# Minibinder substitutions against 2'-5' RNA ligase

The target was a 2'-5' RNA ligase from the Terrabacteria group.

Target sequence: MYTFHTTFDDQPELHRLVTAYQTALDGLGGLDIIPLKWLHLTMQGIGFTDEVSTDDVDAIAAAVTSRLKAMEPVELTFTRPVTDPEALQFHVQPAKGIREVRRAVRAGIAEVWGADRVPDPEIWTPHVSIAYSNSDGPAEPYAKALDSVEAEPVTVRVSQIQLIVIDRDERLYRWDTHMGVPLGPSTD

Starting binder sequence: GLEEFAKNLGFKSWKEFLDKMVDDNIYTEVKELAADEGRFDIKFDASENGRFTLFETLELMAEVLEKKPEPEYQKIAKEIRKYLKENQ

Predicted complex (target, then binder):
Amino acid sequence: MYTFHTTFDDQPELHRLVTAYQTALDGLGGLDIIPLKWLHLTMQGIGFTDEVSTDDVDAIAAAVTSRLKAMEPVELTFTRPVTDPEALQFHVQPAKGIREVRRAVRAGIAEVWGADRVPDPEIWTPHVSIAYSNSDGPAEPYAKALDSVEAEPVTVRVSQIQLIVIDRDERLYRWDTHMGVPLGPSTD
Amino acid sequence: GLEEFAKNLGFKSWKEFLDKMVDDNIYTEVKELAADEGRFDIKFDASENGRFTLFETLELMAEVLEKKPEPEYQKIAKEIRKYLKENQ
């Protein structure tokens, strides 16, 4: 499935923060820990590789690239993950900058396919998951474990997003990078 | 309904209200409060079963906002409580 993400491969301070929280979760069970190389912030899926043409993907990528040239890199601050029913995840702040990036991505898709292919959800919270649930059980023990970690917030600078291809047949959320899309004018 | 609620608070739309709650970290605090009080379970397949209803979300949001000293948040909390009473 083609999807627009941002990834965090070269973020050693973020990786240390995530590791501190993942270590606090080790004794609890019921989780699939997300490997550091698969940390991501999802913006918009666009379609399965067997359902969309490569011409349409190229047109979307070009429209998104053009729109993101007018934008600036954004900063995302990671503080403490929260429990959600499906995942343990950071809600990154500020939300406004990355929401504008996502809006530009969605406008690029809508330029090629029309606005009806990009419905606007009621709430979109920019988030990065560190673990997925693999069982049912009370959320409170996970919330307490996350609260027990004493760590300073980490701020990362996002200067590019990625168009990726997610493997739909795997239980693990992983991808191959199709291309990168810079934020702001290119530097020679 | 919800659009009128948002406009009564000076937002252009319900979506603008929700974006503000996300931007101000209120929605994140809603999630933290819910987990700390044992108001949901984590779920392996939580497509529908792990989500709060609108009323549960608004009640938690009012609880979060009522603890904050800012007059803006106190005003929003009062409007949420009014909406909840009127739509029991």

All structures and effects on binding came from a prediction model, so they are plausible estimates and not measurements.

## Design 1: D19W

D19W in the binder was a probable large impairment relative to the template (the best design so far, here the starting sequence). D19, in helix 2, lay against target R99 and formed a salt bridge with it. With tryptophan there, the binder could not be placed on the target with confidence. Losing the charge pair, adding a bulky ring, or both may have been responsible. D19 was kept.

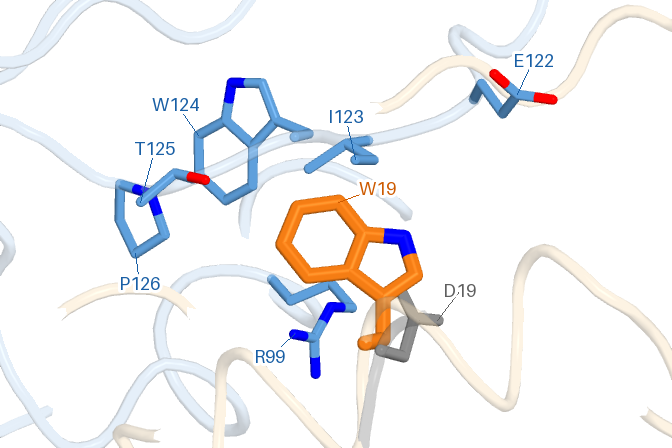
D19W laid onto the template's pose near target R99 and E122 to P126, with the old side chain in gray, the new one in orange and target residues in blue. Dashes in these pictures mark polar contacts in a single prediction; the text counts only contacts that most of the models share.

## Design 2: V22T and K43T

When introduced together, V22T and K43T severely impaired predicted binding. In the template, the backbone of V22 in helix 2 hydrogen-bonded to target Q93. K43, in the loop after helix 3, made backbone hydrogen bonds with target P85 and S133 and rested against D136.

The variant gave no reliable complex to inspect. Threonine branches close to the backbone and might have distorted the loop at 43, while at 22 it replaced a methyl group with a polar hydroxyl. The two effects could not be separated, and neither substitution was retained.

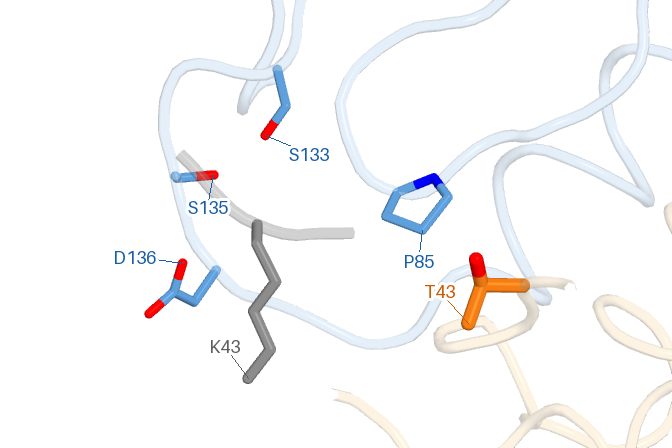
K43T overlaid on the template's pose, with target P85, S133, S135 and D136.

## Design 3: V22Q and D41V

When V22Q and D41V were introduced into the template, predicted binding declined sharply. Beforehand, binder V22 had its backbone bond to target Q93, and loop residue D41 lay against target G137 and P138. Afterward, the binding arrangement was too uncertain to interpret.

This design and the previous one both made position 22 polar, which could indicate a need for a hydrophobic side chain there. Both also put a branched residue into the loop, however, an equally plausible cause. The template stayed as it was.

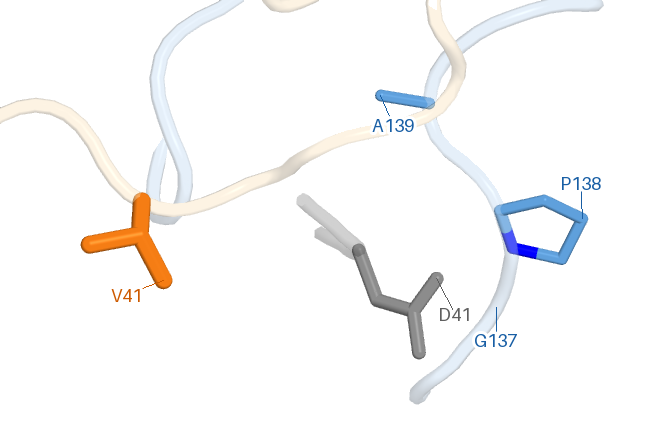
D41V placed on the template's pose beside target G137, P138 and A139.

## Design 4: A46E

With A46E, the complex was expected to form far less readily than the template's. The methyl group of A46, in the binder's loop, fitted against target P85 and E86. No dependable placement emerged for the variant. Glutamate probably needed more room than this spot offered, and it would have brought a negative charge close to target E86. Alanine was retained.

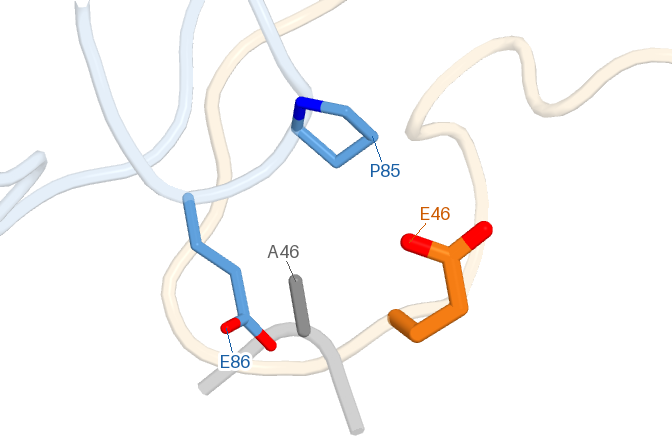
A46E with target P85 and E86.

## Design 5: F40Y and F44K

Once F40Y and F44K were made, the binder was predicted to hold the target more loosely. Both positions belonged to the binder's loop. F40 had nestled among target T83, D84, P85 and A139, while F44 had lain along N134 and S135 with a backbone hydrogen bond to D136. The variant's position on the target was uncertain, and this design alone could not show which substitution was responsible. The pair was not carried forward.

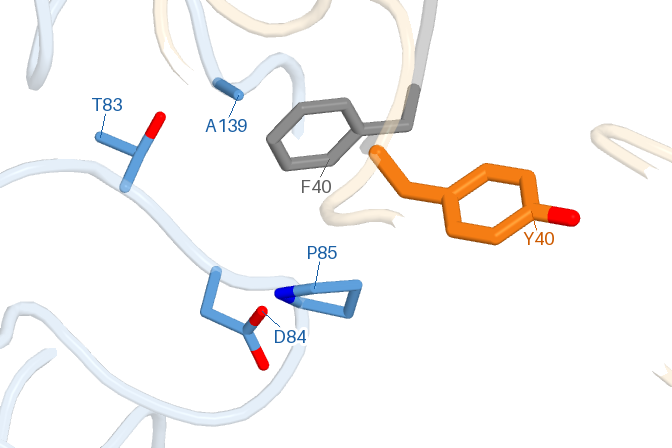
F40Y superimposed on the template's pose among target T83, D84, P85 and A139.

## Design 6: F44K

The binder bearing only F44K outperformed the template in the predictions. K44 preserved the contacts with target N134, S135 and D136 and added a hydrogen bond between its backbone and that of S135. A flexible, polar side chain plausibly suited this polar stretch better than an aromatic ring did.

The result also pointed to F40Y as the liability in design 5, perhaps because the site around binder F40 could not accommodate an extra hydroxyl. F44K became part of the template.

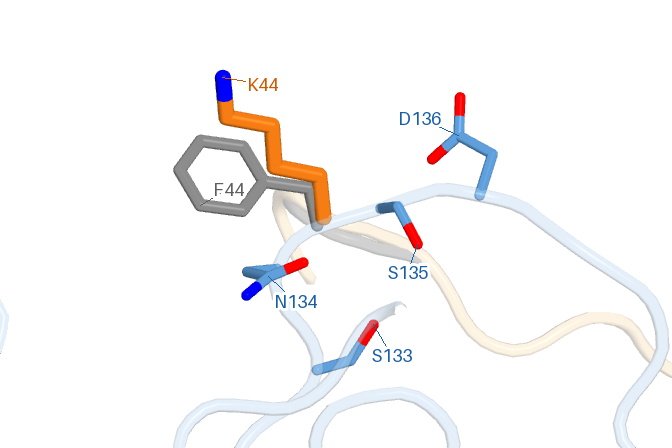
F44K alongside target S133, N134, S135 and D136.

## Design 7: D36K

D36K was a probable large improvement on the template. D36, in binder helix 3, had only grazed target E140 and A143, and in the starting complex it had sat near the like charge of target D147. K36 formed a salt bridge with D147.

Reversing the charge apparently turned repulsion from an acidic patch into attraction. The gain came despite the loss of a salt bridge between binder K15 and target D120. D36K was carried forward with F44K.

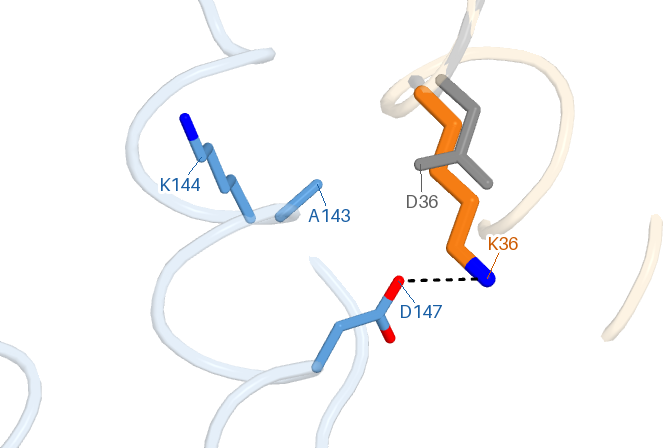
D36K with target A143, K144 and D147.

## Design 8: W14L

When introduced into this binder, W14L had no appreciable effect on predicted binding. W14, in helix 2, had touched and hydrogen-bonded to target E122 in the starting complex, but it had no consistent target contact in the current template. L14 merely brushed E122. The large ring therefore seemed to contribute little to the interface at this stage. The template kept W14.

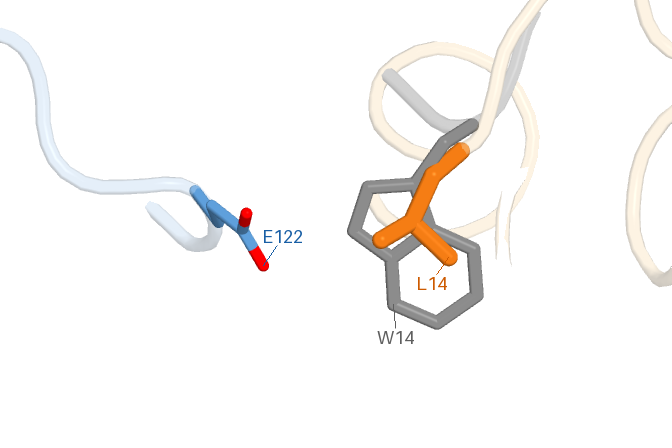
W14L near target E122.

## Design 9: N25L and I42F

When N25L and I42F were put into the template, modelled binding declined. Binder N25, in the loop between helices 2 and 3, had hydrogen-bonded to target Q93, whereas leucine could only lean against it. Binder I42 had fitted against target S133, G137, A139 and Y142. F42 kept the backbone bond to G137 and the contacts with S133 and Y142, but left A139 and reached target L31, T83, P85 and L88.

Elsewhere, binder V22 and F40 lost their backbone hydrogen bonds to target Q93 and A139, respectively, although binder K15 regained its salt bridge with D120. The lost hydrogen bonds may have outweighed the ring's wider reach, but neither substitution could be blamed individually. Both were dropped.

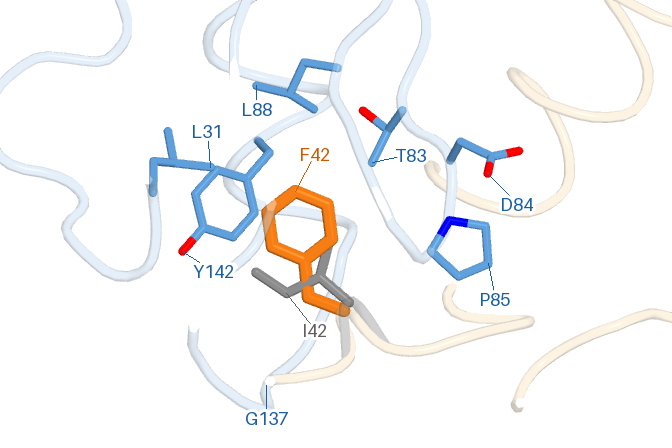
I42F among target L31, T83, D84, P85, L88, G137 and Y142.

## Design 10: N25S

After N25S, the complex was predicted to form about as readily as before. Serine preserved the hydrogen bond to target Q93, and binder V22 gained a contact with target T125. Either small polar side chain thus appeared able to serve as a partner for Q93. With no clear advantage to serine, N25 remained in the template.

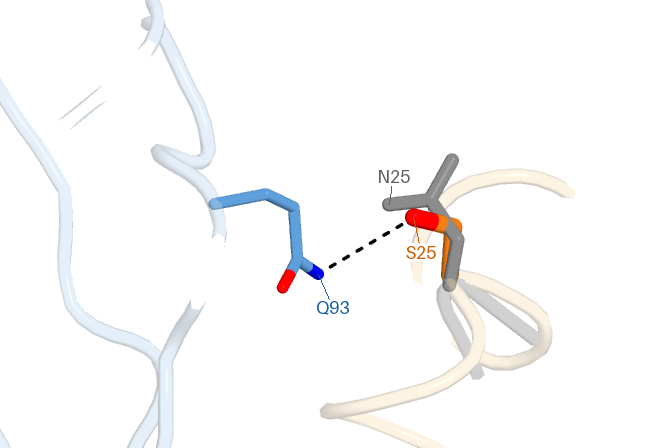
N25S beside target Q93.

## Design 11: E32K

Once it carried E32K, the binder was predicted to grip the target much more loosely. Position 32, in helix 3, rested against target V82 both as glutamate and as lysine, so its own contacts did not explain the drop. The backbone hydrogen bond between binder F40 and target A139 disappeared, possibly reflecting a shift in how the helix and loop were seated. The benefit of lysine at 36 did not extend one helical turn back, and E32 was kept.

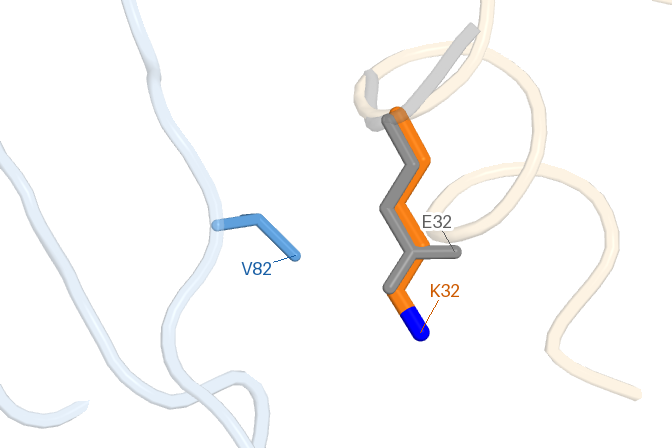
E32K next to target V82.

## Design 12: I42L and G50R

The binder bearing I42L and G50R fell far short of the template in predicted binding. Of these two loop residues, I42 had sat against target S133, G137, A139 and Y142, while G50 had made only glancing contact with target P85. The variant yielded no trustworthy complex. Leucine's different branching may have fitted poorly, or arginine may have crowded the loop or disfavored a bend that glycine allowed. Neither substitution was adopted.

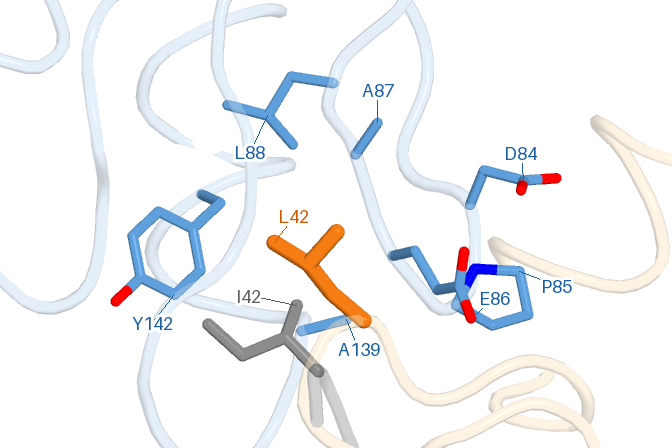
I42L laid onto the template's pose, with target D84 to L88, A139 and Y142.

## Design 13: V30A and K31L

V30A with K31L, both in binder helix 3, was a probable improvement. Position 30 had no lasting contact with the target before or after. Binder K31 had lain against target V82 and formed a salt bridge with D84, while the leucine replacing it only skimmed target T83 and H91.

The new contacts arose nearby: binder V22 and Y27 met target T125, and binder T28 met target V82. Shorter side chains may have let this region settle closer to the target, although neither substitution was tested alone. Both entered the template.

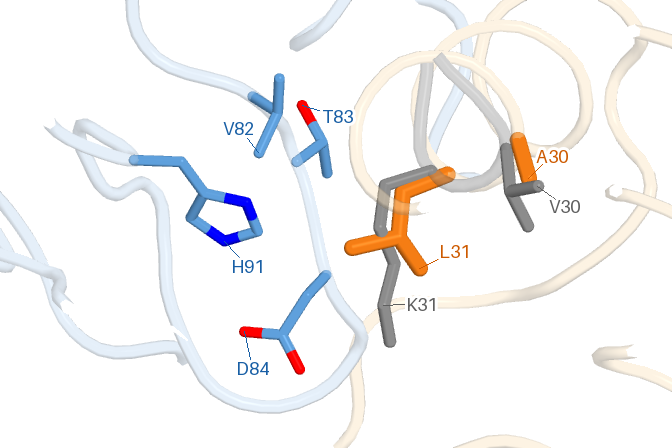
K31L and V30A with target V82, T83, D84 and H91.

## Design 14: A35V and I42P

Introduced as a pair, A35V and I42P greatly impaired computed binding. Binder position 35, in helix 3, touched the target only lightly with either side chain. At 42, proline lost the contacts with target S133, G137, A139 and Y142 and lay against P85 instead. The backbone hydrogen bond with G137 also vanished, consistent with proline's rigid ring and lack of an amide hydrogen.

Farther away, binder V22 and Y27 lost touch with target T125, and binder K15 lost a hydrogen bond to the backbone of target P121. I42P looked the likelier cause, but it was not isolated. The template was unchanged.

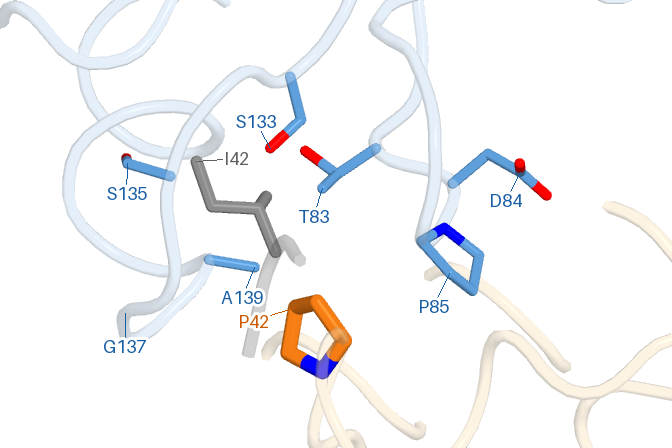
I42P among target T83, D84, P85, S133, S135, G137 and A139.

## Design 15: D41E and E48V

When D41E and E48V were introduced into the template's loop, predicted binding held steady. E41 kept the negative charge of D41 and its contact with target G137. V48 gave up a backbone hydrogen bond to target E86 and found no stable replacement. That bond may have been dispensable, unless the two substitutions offset each other. Neither was carried forward.

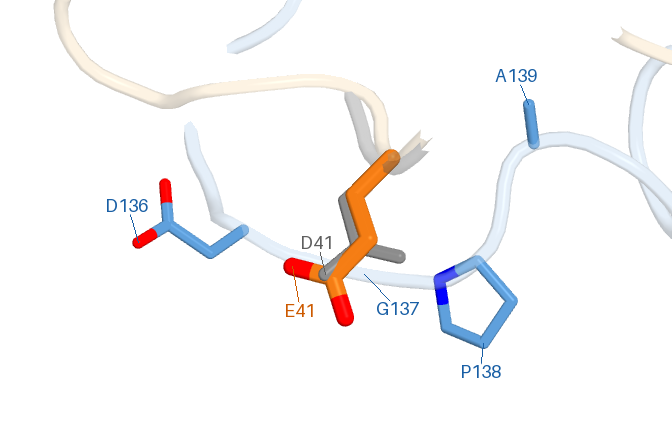
D41E near target D136, G137, P138 and A139.

## Final design: V30A, K31L, D36K and F44K

Design 13 was the best overall. Its predicted binding was far better than that of the starting binder, and its interface was modelled with confidence.

Final binder sequence: GLEEFAKNLGFKSWKEFLDKMVDDNIYTEALELAAKEGRFDIKKDASENGRFTLFETLELMAEVLEKKPEPEYQKIAKEIRKYLKENQ

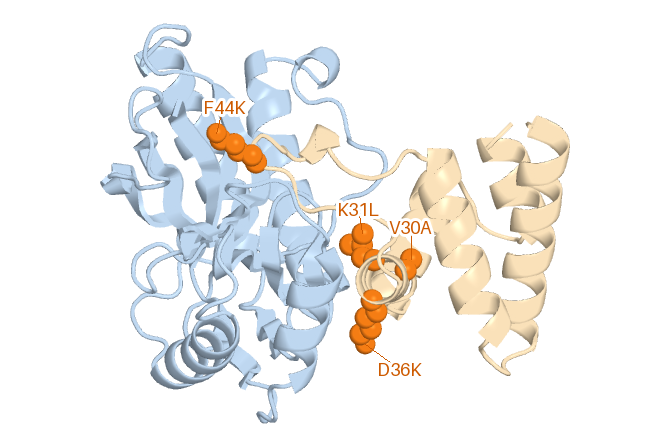
The whole final complex, with the target in pale blue, the binder in pale orange and the side chains that differ from the start as orange spheres.

## What the predictions favored

The predictions favored a binder loop held by backbone hydrogen bonds, from F40, I42, K43 and K44 to target A139, G137, P85 and S135, respectively. Phenylalanine at 40 and isoleucine at 42 supplied hydrophobic packing, lysine did better than phenylalanine at 44, and alanine fitted at 46 beside target P85 and E86.

The binder's helices did best with locally matched charges: acidic D19 and D23 facing target R99, K15 facing D120, and especially K36 facing D147. Binder L18, V22, Y27 and T28 covered target I123, T125, V82 and H91, while asparagine or serine at 25 could hydrogen-bond to target Q93. Alanine at 30 and leucine at 31 were favored as a pair, and in that complex target D84 formed a salt bridge with binder R51.

The predictions argued against tryptophan at binder position 19, lysine at 32, glutamate at 46 and probably tyrosine at 40. Every design that replaced V22, I42 or K43 also fared worse, though always with a second substitution present, so keeping those residues was the cautious reading.